Changes at an antibody interface on the ArnR1-like winged helix-turn-helix domain

The binder covers a mostly helical face of the target, together with a strand edge and the loop beside it. The target is an ArnR1-like winged helix-turn-helix domain-containing protein from Myxococcia; folds of this kind often bind DNA. The binder is an antibody Fv, a heavy and a light variable domain, and its residues are numbered sequentially along each chain.

Target sequence: MAASVDDQTARKGILKQLARNAGSVHIRELHEFSTLRFSRGHQEFSALMEGLVADGLVLYDGQVFHLTEEGQAACGGMLM
Starting design: VH: EVQLVESGGGLIQPGGSLRLSCAASGLTISSALMSWVRQAPGKGLEWVSVLLNARNIYYAGSVKGRFTISRDNSKNTLYLQMNSLRAEDTAVYYCARDRITTGLDVWGQGTTVTVSS VL: DIQMTQSPSSLSASVGDRVTITCRASQSVYNLLNWYQQKPGKAPKLLIYAASNLQSGVPSRFSGSGSGTDFTLTISSLQPEDFATYYCQQGYGNPVYTFGPGTKVDIK

The predicted pose of the binder on its target:
């Protein structure tokens, strides 16, 4: 996108992508999704994911991001 | 300015316990991802533990079951509780801000732990 | 665990030399490979993250390249302040991190 997508929209998009994939996405695939959908580079992607992890919405094991119940609830407000 | 200051190191006998502290300023521990890294005298760097959030914590195999990472958000301080200490735990211990996909970008100056009879 | 090796273990070089240090992972770490500089008695300093990205405040004579298992740190023109030990570190593994054994760069 020529204009930046705001951080809240990008965060919600990431959570929805995790939810669509049974709550788990590999870092390579999630980074590619963020680049294609939100035009975010590595540093911006890293900052988004740090925020989601710090807020307890996502867990990270070194390779895979996992959606938590809190993360599901954060994107489920749009589904319910 | 972001600063991390470790303390709590000292001389301890094998089997003893110590708690290391890492006081932060210029960053908020509750919203940060934090690691402990150690370095034995004359040796390389060894990652010890990371606290990503309250339910997302990892340890190196060499310390798992003996060391516990934690934080006190009201004091803006990270901790490493070290139990059942061994001679091979002798090292300088650093705390660092962890940018999980971009590395450890802020480090303290370290605190020294010596485990010796 | 993902094991990291570095080559050479040490080297001697003169100011102005081009220095190349290599790091190899026992399995692919994607591009999640970082480089640190450490001077005696000091904490490590992040130089390069995600294989090739220069950390803020790091001189442009430092560069990184590679992906997968093979990575290189290059100093294009060595300066007096660059004599230090350099560590690679993977951030892709399970558990989360391992460091290489280090490469010491000494003045010739």

The covered surface is mixed. Target Ile27, Val53, Ala54, Leu59 and Tyr60 offer greasy or aromatic patches, while Arg28, Glu32, Glu50 and Asp55 carry charge, and His26, His42, Ser46 and Gln63 are polar. In the starting design the heavy chain sat over the helix around Glu50 to Ala54 and the strand at Leu59 and Tyr60. Heavy Arg99 paired with target Glu50, and heavy Ile100 lay against Val53 and Tyr60. The light chain covered the other side, with Tyr30 at Arg28 and His31, Tyr49 at His42, and Tyr92 at His26, Ile27 and Gln63.

Every structure and every effect on binding described here was computed by a structure prediction model; nothing was measured. Each variant was made from the parent, meaning the best design so far, and was compared with it.

1. The first variant paired heavy Y58W + light Y92F. Computed binding went down sharply, so the starting design remained the parent. In the parent, the side chain of heavy Tyr58 hydrogen-bonded to the backbone of target Tyr60 and touched Tyr60 and Asp61. Light Tyr92 lay against target His26, Ile27 and Gln63, and its own backbone hydrogen-bonded to Gln63. The model could not place the variant with confidence, so there are no new contacts to compare. Both changes altered a tyrosine's polar hydroxyl group, which may have mattered, but the pair can't be separated.

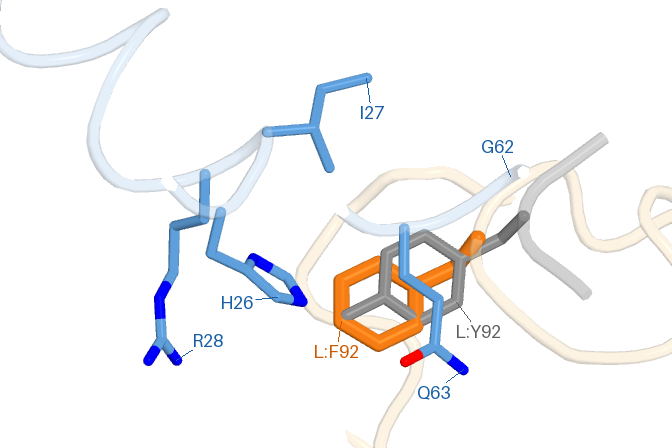
Close-up of light Y92F near target His26, Ile27, Arg28, Gly62 and Gln63, with the old side chain in gray, the new one in orange and the target's residues in blue. Dashes in these pictures mark polar contacts in a single prediction; the text goes by what most predictions agree on, which may be fewer bonds.

2. Next came heavy L52Y, in CDR-H2. Computed binding went up, and this variant became the parent. Heavy Leu52 had rested on target Val53 and Tyr60, and Tyr52 touched the same two residues. The list of contacts therefore doesn't explain the gain. One plausible inference is that a larger aromatic side chain suited a spot that includes the aromatic Tyr60.

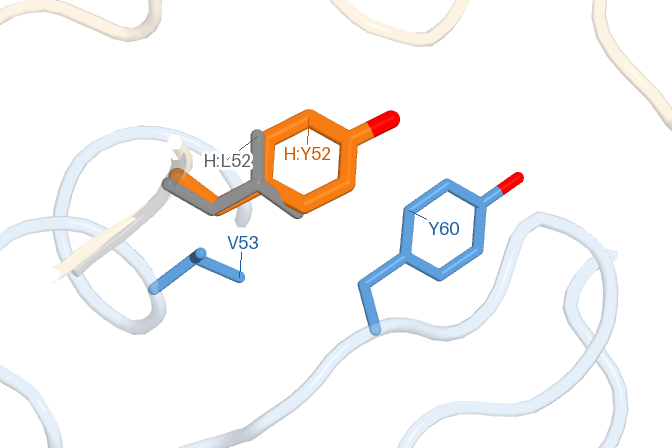
Close-up of heavy L52Y with target Val53 and Tyr60.

3. This variant combined heavy S31R + light G93N. Computed binding rose again, and both changes were carried into the parent. Heavy Ser31, in CDR-H1, had made only marginal contact with target Ala54; Arg31 lay against Ala54 and formed a salt bridge with Asp55. Light Gly93, in CDR-L3, had been near Asp61, Gly62 and Gln63 without much contact, and Asn93 hydrogen-bonded to Gln63. Neighbors shifted too: heavy Tyr52 now reached target Asp61 and Gly62 as well as Tyr60, and heavy Leu33 moved from Glu50 and Ala54 to Tyr60. Opposite charges at Arg31 and Asp55 probably helped, but the two changes arrived together and neither can claim the gain.

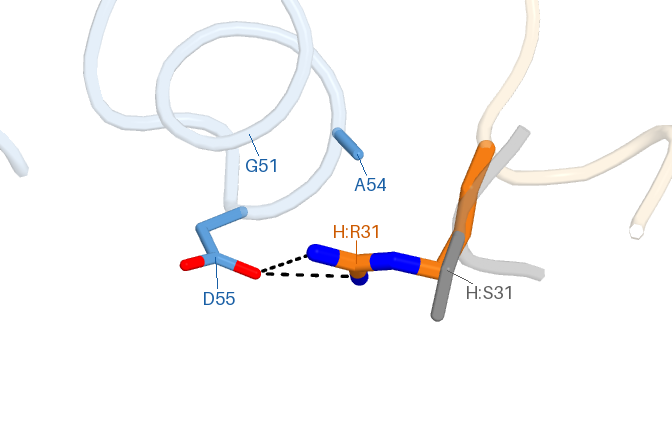
Close-up of heavy S31R with target Gly51, Ala54 and Asp55.

4. Here the changes were heavy Y58R + heavy T102N. Computed binding fell sharply, and the parent was kept. In this parent heavy Tyr58 touched target Asp61; Arg58 still did, and added a hydrogen bond to that residue's backbone. Heavy Thr102 had touched target His42 and Gln43 and hydrogen-bonded to Ser46, whereas Asn102 only rested against Ser46. The lost contacts at position 102 may have contributed, yet the pairing leaves the share of each change open. It is notable that an arginine beside an aspartate did not rescue the variant.

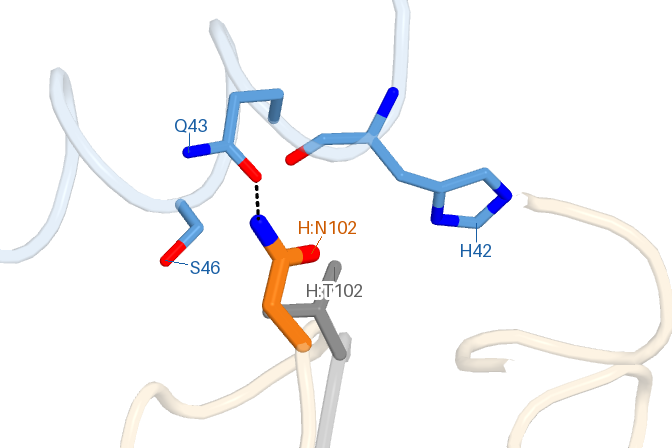
Close-up of heavy T102N with target His42, Gln43 and Ser46.

5. A single change followed, heavy I100A, in CDR-H3. It sent computed binding down sharply, and the parent stayed. Heavy Ile100 had by now settled against target Phe45, Met49, Glu50, Tyr60 and Phe65, and its backbone hydrogen-bonded to Ser46 and Glu50. The model gave no trustworthy placement for the variant, so its contacts are unknown. The likely reason is size: alanine has far less hydrophobic surface to offer a largely greasy set of neighbors.

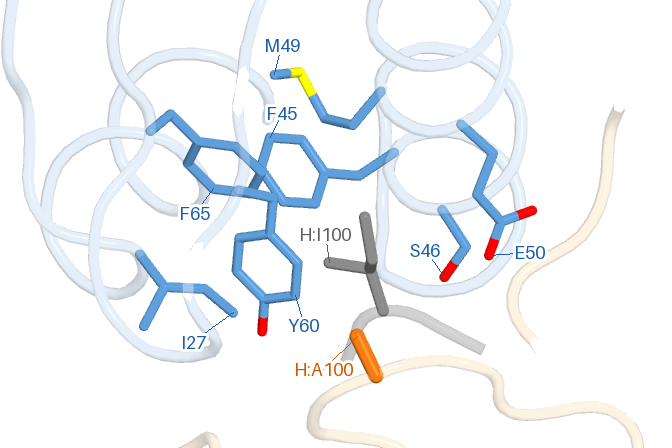
Close-up of heavy I100A, laid onto the earlier design's pose, with target Ile27, Phe45, Ser46, Met49, Glu50, Tyr60 and Phe65.

6. Light Y49I changed a framework residue that touches the target. Computed binding dropped sharply, leaving the parent in place. Light Tyr49 had lain against target His42 and Gln43, and Ile49 kept only Gln43. On the heavy chain, Arg31 lost its contact with target Ala54 and Tyr52 lost Asp61, while Leu33 swung back toward Glu50, Val53 and Ala54. Isoleucine is greasy but has no aromatic ring or hydroxyl, which probably made it a poorer partner for the histidine.

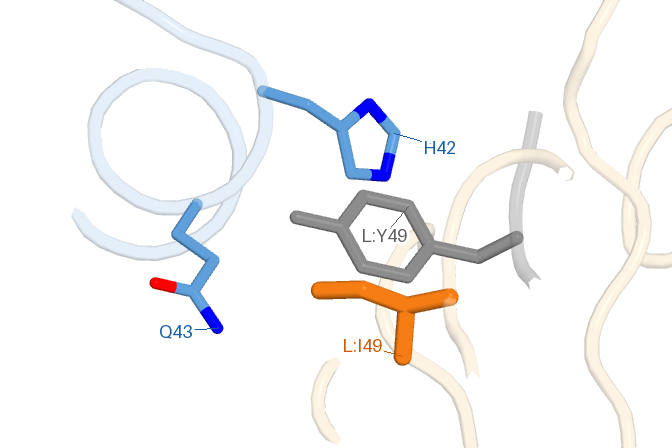
Close-up of light Y49I with target His42 and Gln43.

7. Light N94Y put a large aromatic side chain into CDR-L3. Computed binding went down sharply, and the parent was unchanged. Light Asn94 had touched target Gly62, and its backbone had hydrogen-bonded to Gln63. Tyr94 touched both Asp61 and Gly62 but lost that backbone hydrogen bond. Light Tyr30 also lost its hydrogen bond to target Glu32. The extra bulk may have disturbed a close fit, since more side-chain contact here did not make up for what was lost.

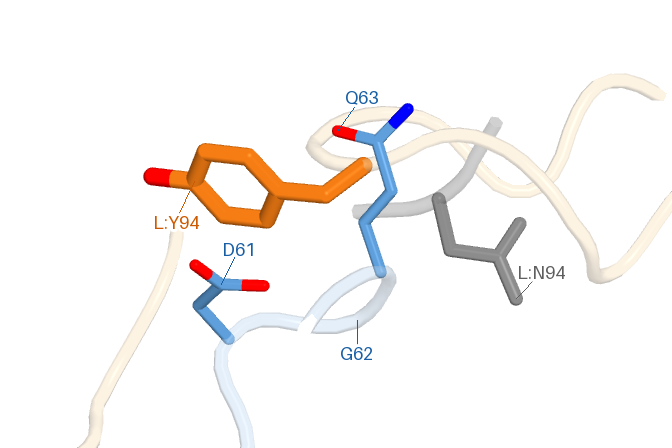
Close-up of light N94Y with target Asp61, Gly62 and Gln63.

8. In heavy N53K, a lysine replaced an asparagine in CDR-H2. Computed binding again fell sharply, and the parent stood. Heavy Asn53 had rested on target Val53; Lys53 gave that up and hydrogen-bonded to the backbone of Ala54. Elsewhere, light Tyr30 exchanged its hydrogen bond with target Glu32 for one with His31. A plausible reading is that a long, charged side chain was a poor match for the hydrophobic valine, and one new hydrogen bond did not compensate.

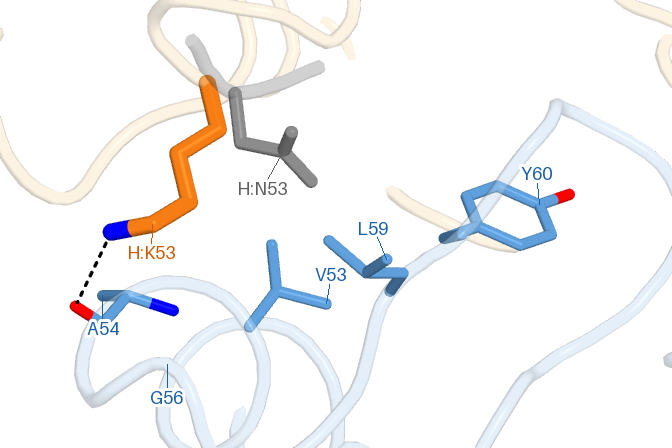
Close-up of heavy N53K with target Val53, Ala54, Gly56, Leu59 and Tyr60.

9. Two neighbors in CDR-H3 changed together in heavy I100A + heavy T101V. Computed binding was sharply lower, so the parent was retained. Heavy Ile100 held the greasy site described in variant 5. Heavy Thr101 touched target Ile27, His42 and Phe45 and hydrogen-bonded to His42. Again no reliable placement emerged. Valine can't make a side-chain hydrogen bond, which may have hurt, but I100A alone was already strongly unfavorable, so this variant says little about position 101.

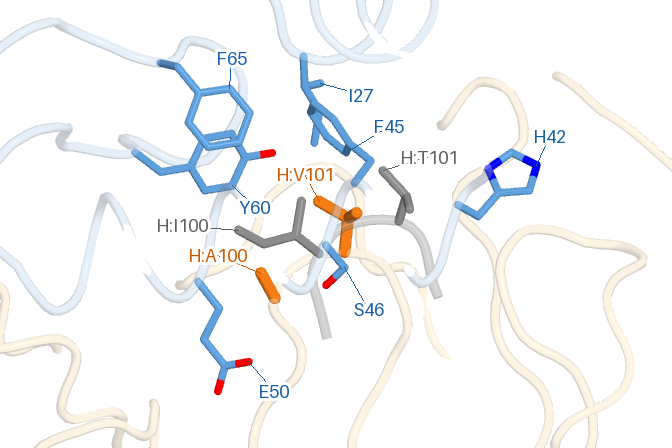
Close-up of heavy I100A and heavy T101V with target Ile27, His42, Phe45, Ser46, Glu50, Tyr60 and Phe65.

10. The next variant was heavy I100A + light N94S. Computed binding went far down, and the parent did not change. The parent's contacts at stake were heavy Ile100 in its hydrophobic site and light Asn94 at target Gly62 and Gln63. The complex could not be placed confidently. The loss of bulk at heavy 100 is enough to account for a drop, and the effect of the serine stays hidden behind it.

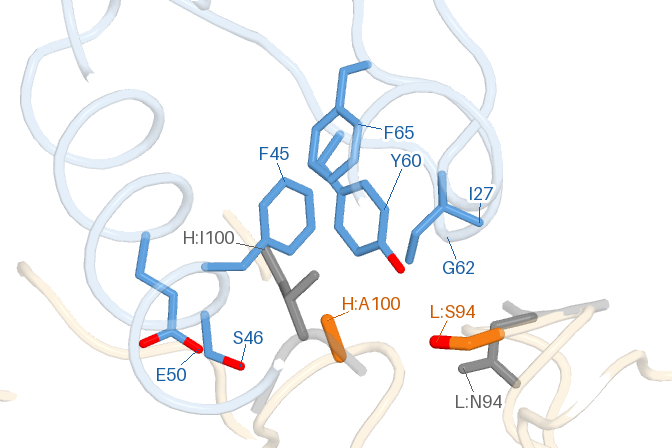
Close-up of heavy I100A and light N94S, laid onto the earlier design's pose, with target Ile27, Phe45, Ser46, Glu50, Tyr60, Gly62 and Phe65.

11. Light Y30L, in CDR-L1, was tried alone. It lowered computed binding sharply, and the parent remained. Light Tyr30 had lain against target Arg28 and hydrogen-bonded to Glu32. Leu30 still covered Arg28 but, having no polar group on its side chain, could not keep the hydrogen bond. Light Asn94 also lost its backbone hydrogen bond to target Gln63. Heavy Arg55 gained a salt bridge with target Glu70, which evidently did not offset the damage.

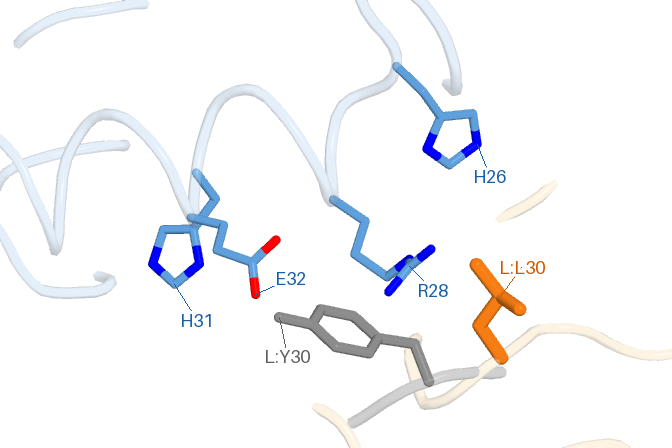
Close-up of light Y30L with target His26, Arg28, His31 and Glu32.

12. Heavy R55L removed a positive charge from CDR-H2. Computed binding was essentially unchanged, and the variant was not adopted. In the parent, heavy Arg55 touched target Leu59, and Leu55 did the same. The salt bridge with Glu70 seen in the starting design was no longer present in this parent, so the charge was probably doing little there.

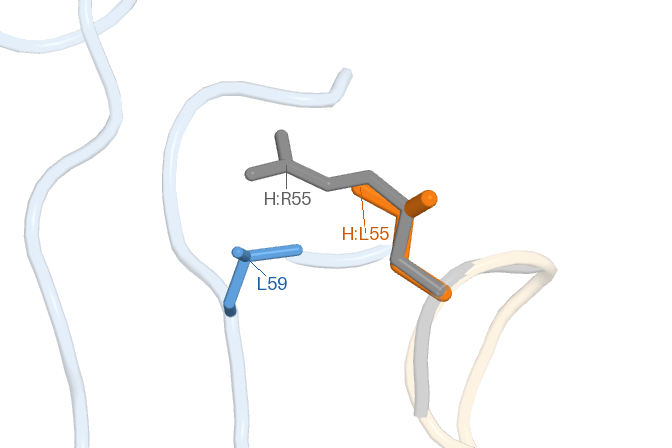
Close-up of heavy R55L with target Leu59.

13. Light Y92R returned to a CDR-L3 position, this time alone. Computed binding went down sharply, and the parent held. Light Tyr92 had rested against target His26. Arg92 lost that contact and only grazed Gly62 and Gln63. Two hydrogen bonds also disappeared, from heavy Thr102 to target Ser46 and from light Tyr30 to Glu32. Losing the aromatic side chain beside the histidine is the likeliest cause.

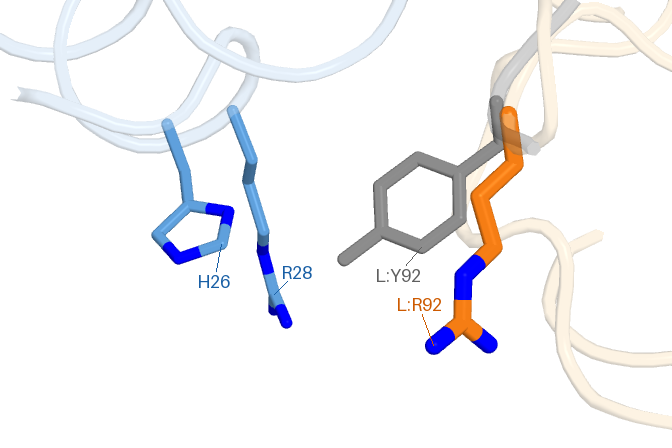
Close-up of light Y92R with target His26 and Arg28.

14. This variant joined heavy L33F + light N94S. Computed binding went down, though less steeply than in most of the losing variants, and the parent was kept. Heavy Leu33 had touched target Tyr60, while Phe33 turned to Glu50 and Val53. Light Ser94 kept the contact with Gly62 and the backbone hydrogen bond to Gln63, and its side chain added a hydrogen bond to Gly62's backbone. Heavy Tyr52 lost Asp61, and heavy Ile100 lost Met49. The local contacts at light 94 held up, which hints at the larger phenylalanine as the problem, but the pair doesn't prove it.

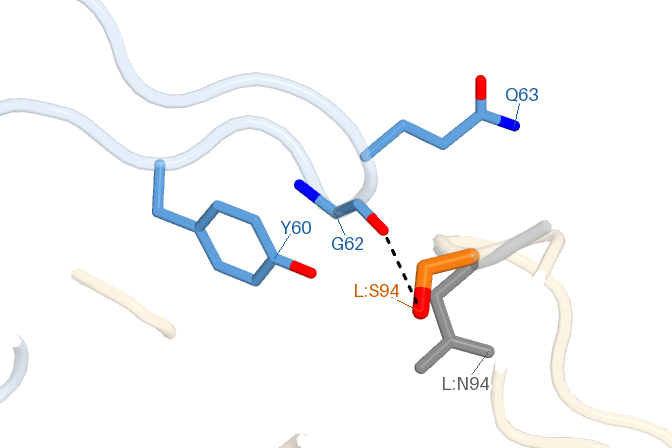
Close-up of light N94S with target Tyr60, Gly62 and Gln63.

15. Heavy N53S + heavy I100A altered CDR-H2 and CDR-H3 together. Computed binding fell sharply, and the parent was left as it was. Heavy Asn53 had touched target Val53, and heavy Ile100 had filled its greasy site. No dependable placement was obtained. The shrunken side chain at heavy 100 would again be sufficient explanation, so serine at heavy 53 was not really tested.

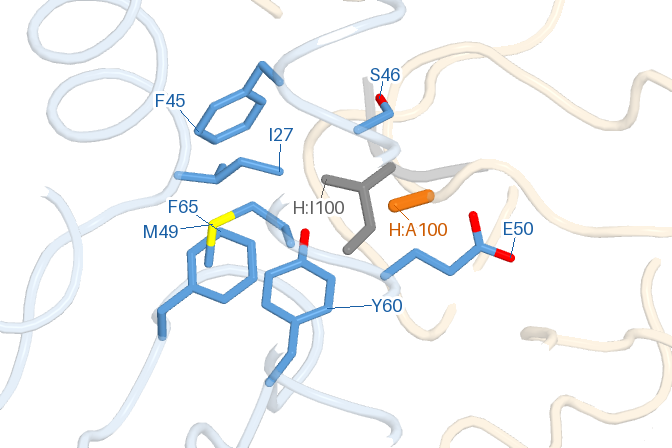
Close-up of heavy I100A with target Ile27, Phe45, Ser46, Met49, Glu50, Tyr60 and Phe65.

The best design overall was therefore the variant from paragraph 3, carrying heavy L52Y, heavy S31R and light G93N. Its computed binding was far above that of the starting design, and its predicted interface was confident.

Final design: VH: EVQLVESGGGLIQPGGSLRLSCAASGLTISRALMSWVRQAPGKGLEWVSVLYNARNIYYAGSVKGRFTISRDNSKNTLYLQMNSLRAEDTAVYYCARDRITTGLDVWGQGTTVTVSS VL: DIQMTQSPSSLSASVGDRVTITCRASQSVYNLLNWYQQKPGKAPKLLIYAASNLQSGVPSRFSGSGSGTDFTLTISSLQPEDFATYYCQQGYNNPVYTFGPGTKVDIK

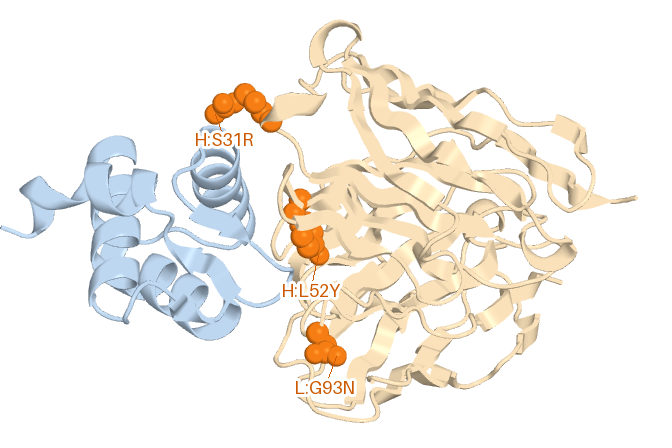
The whole final complex, with the target in pale blue, the binder in pale orange and the side chains that differ from the start as orange spheres.

What this target wanted, as far as the predictions go, was a greasy anchor ringed by aromatic and polar contacts. The clearest position was heavy 100, where the predictions favored isoleucine against target Phe45, Met49, Tyr60 and Phe65; alanine failed alone and in every combination. Heavy 52 favored tyrosine over leucine near Tyr60. Arginine at heavy 31, facing Asp55, and asparagine at light 93, facing Gln63, were favored as a pair.

On the light chain, the predictions favored keeping tyrosine at 30, 49 and 92, beside Arg28 and Glu32, His42, and His26 respectively. At light 94 they disfavored bulky tyrosine, while serine remained unresolved. At heavy 53 they favored asparagine over lysine. Heavy 55 tolerated either arginine or leucine.

Some positions deserve caution. Changes at heavy 33, 58, 101 and 102 appeared only in losing pairs, so keeping the parent's residues there is the safer choice, not a proven need. Heavy Arg99, paired with target Glu50, was never varied. The broad advice the predictions support is to keep the hydrophobic bulk at heavy 100, keep the light-chain tyrosines, and not to assume that an added charge or hydrogen bond will repay a lost contact.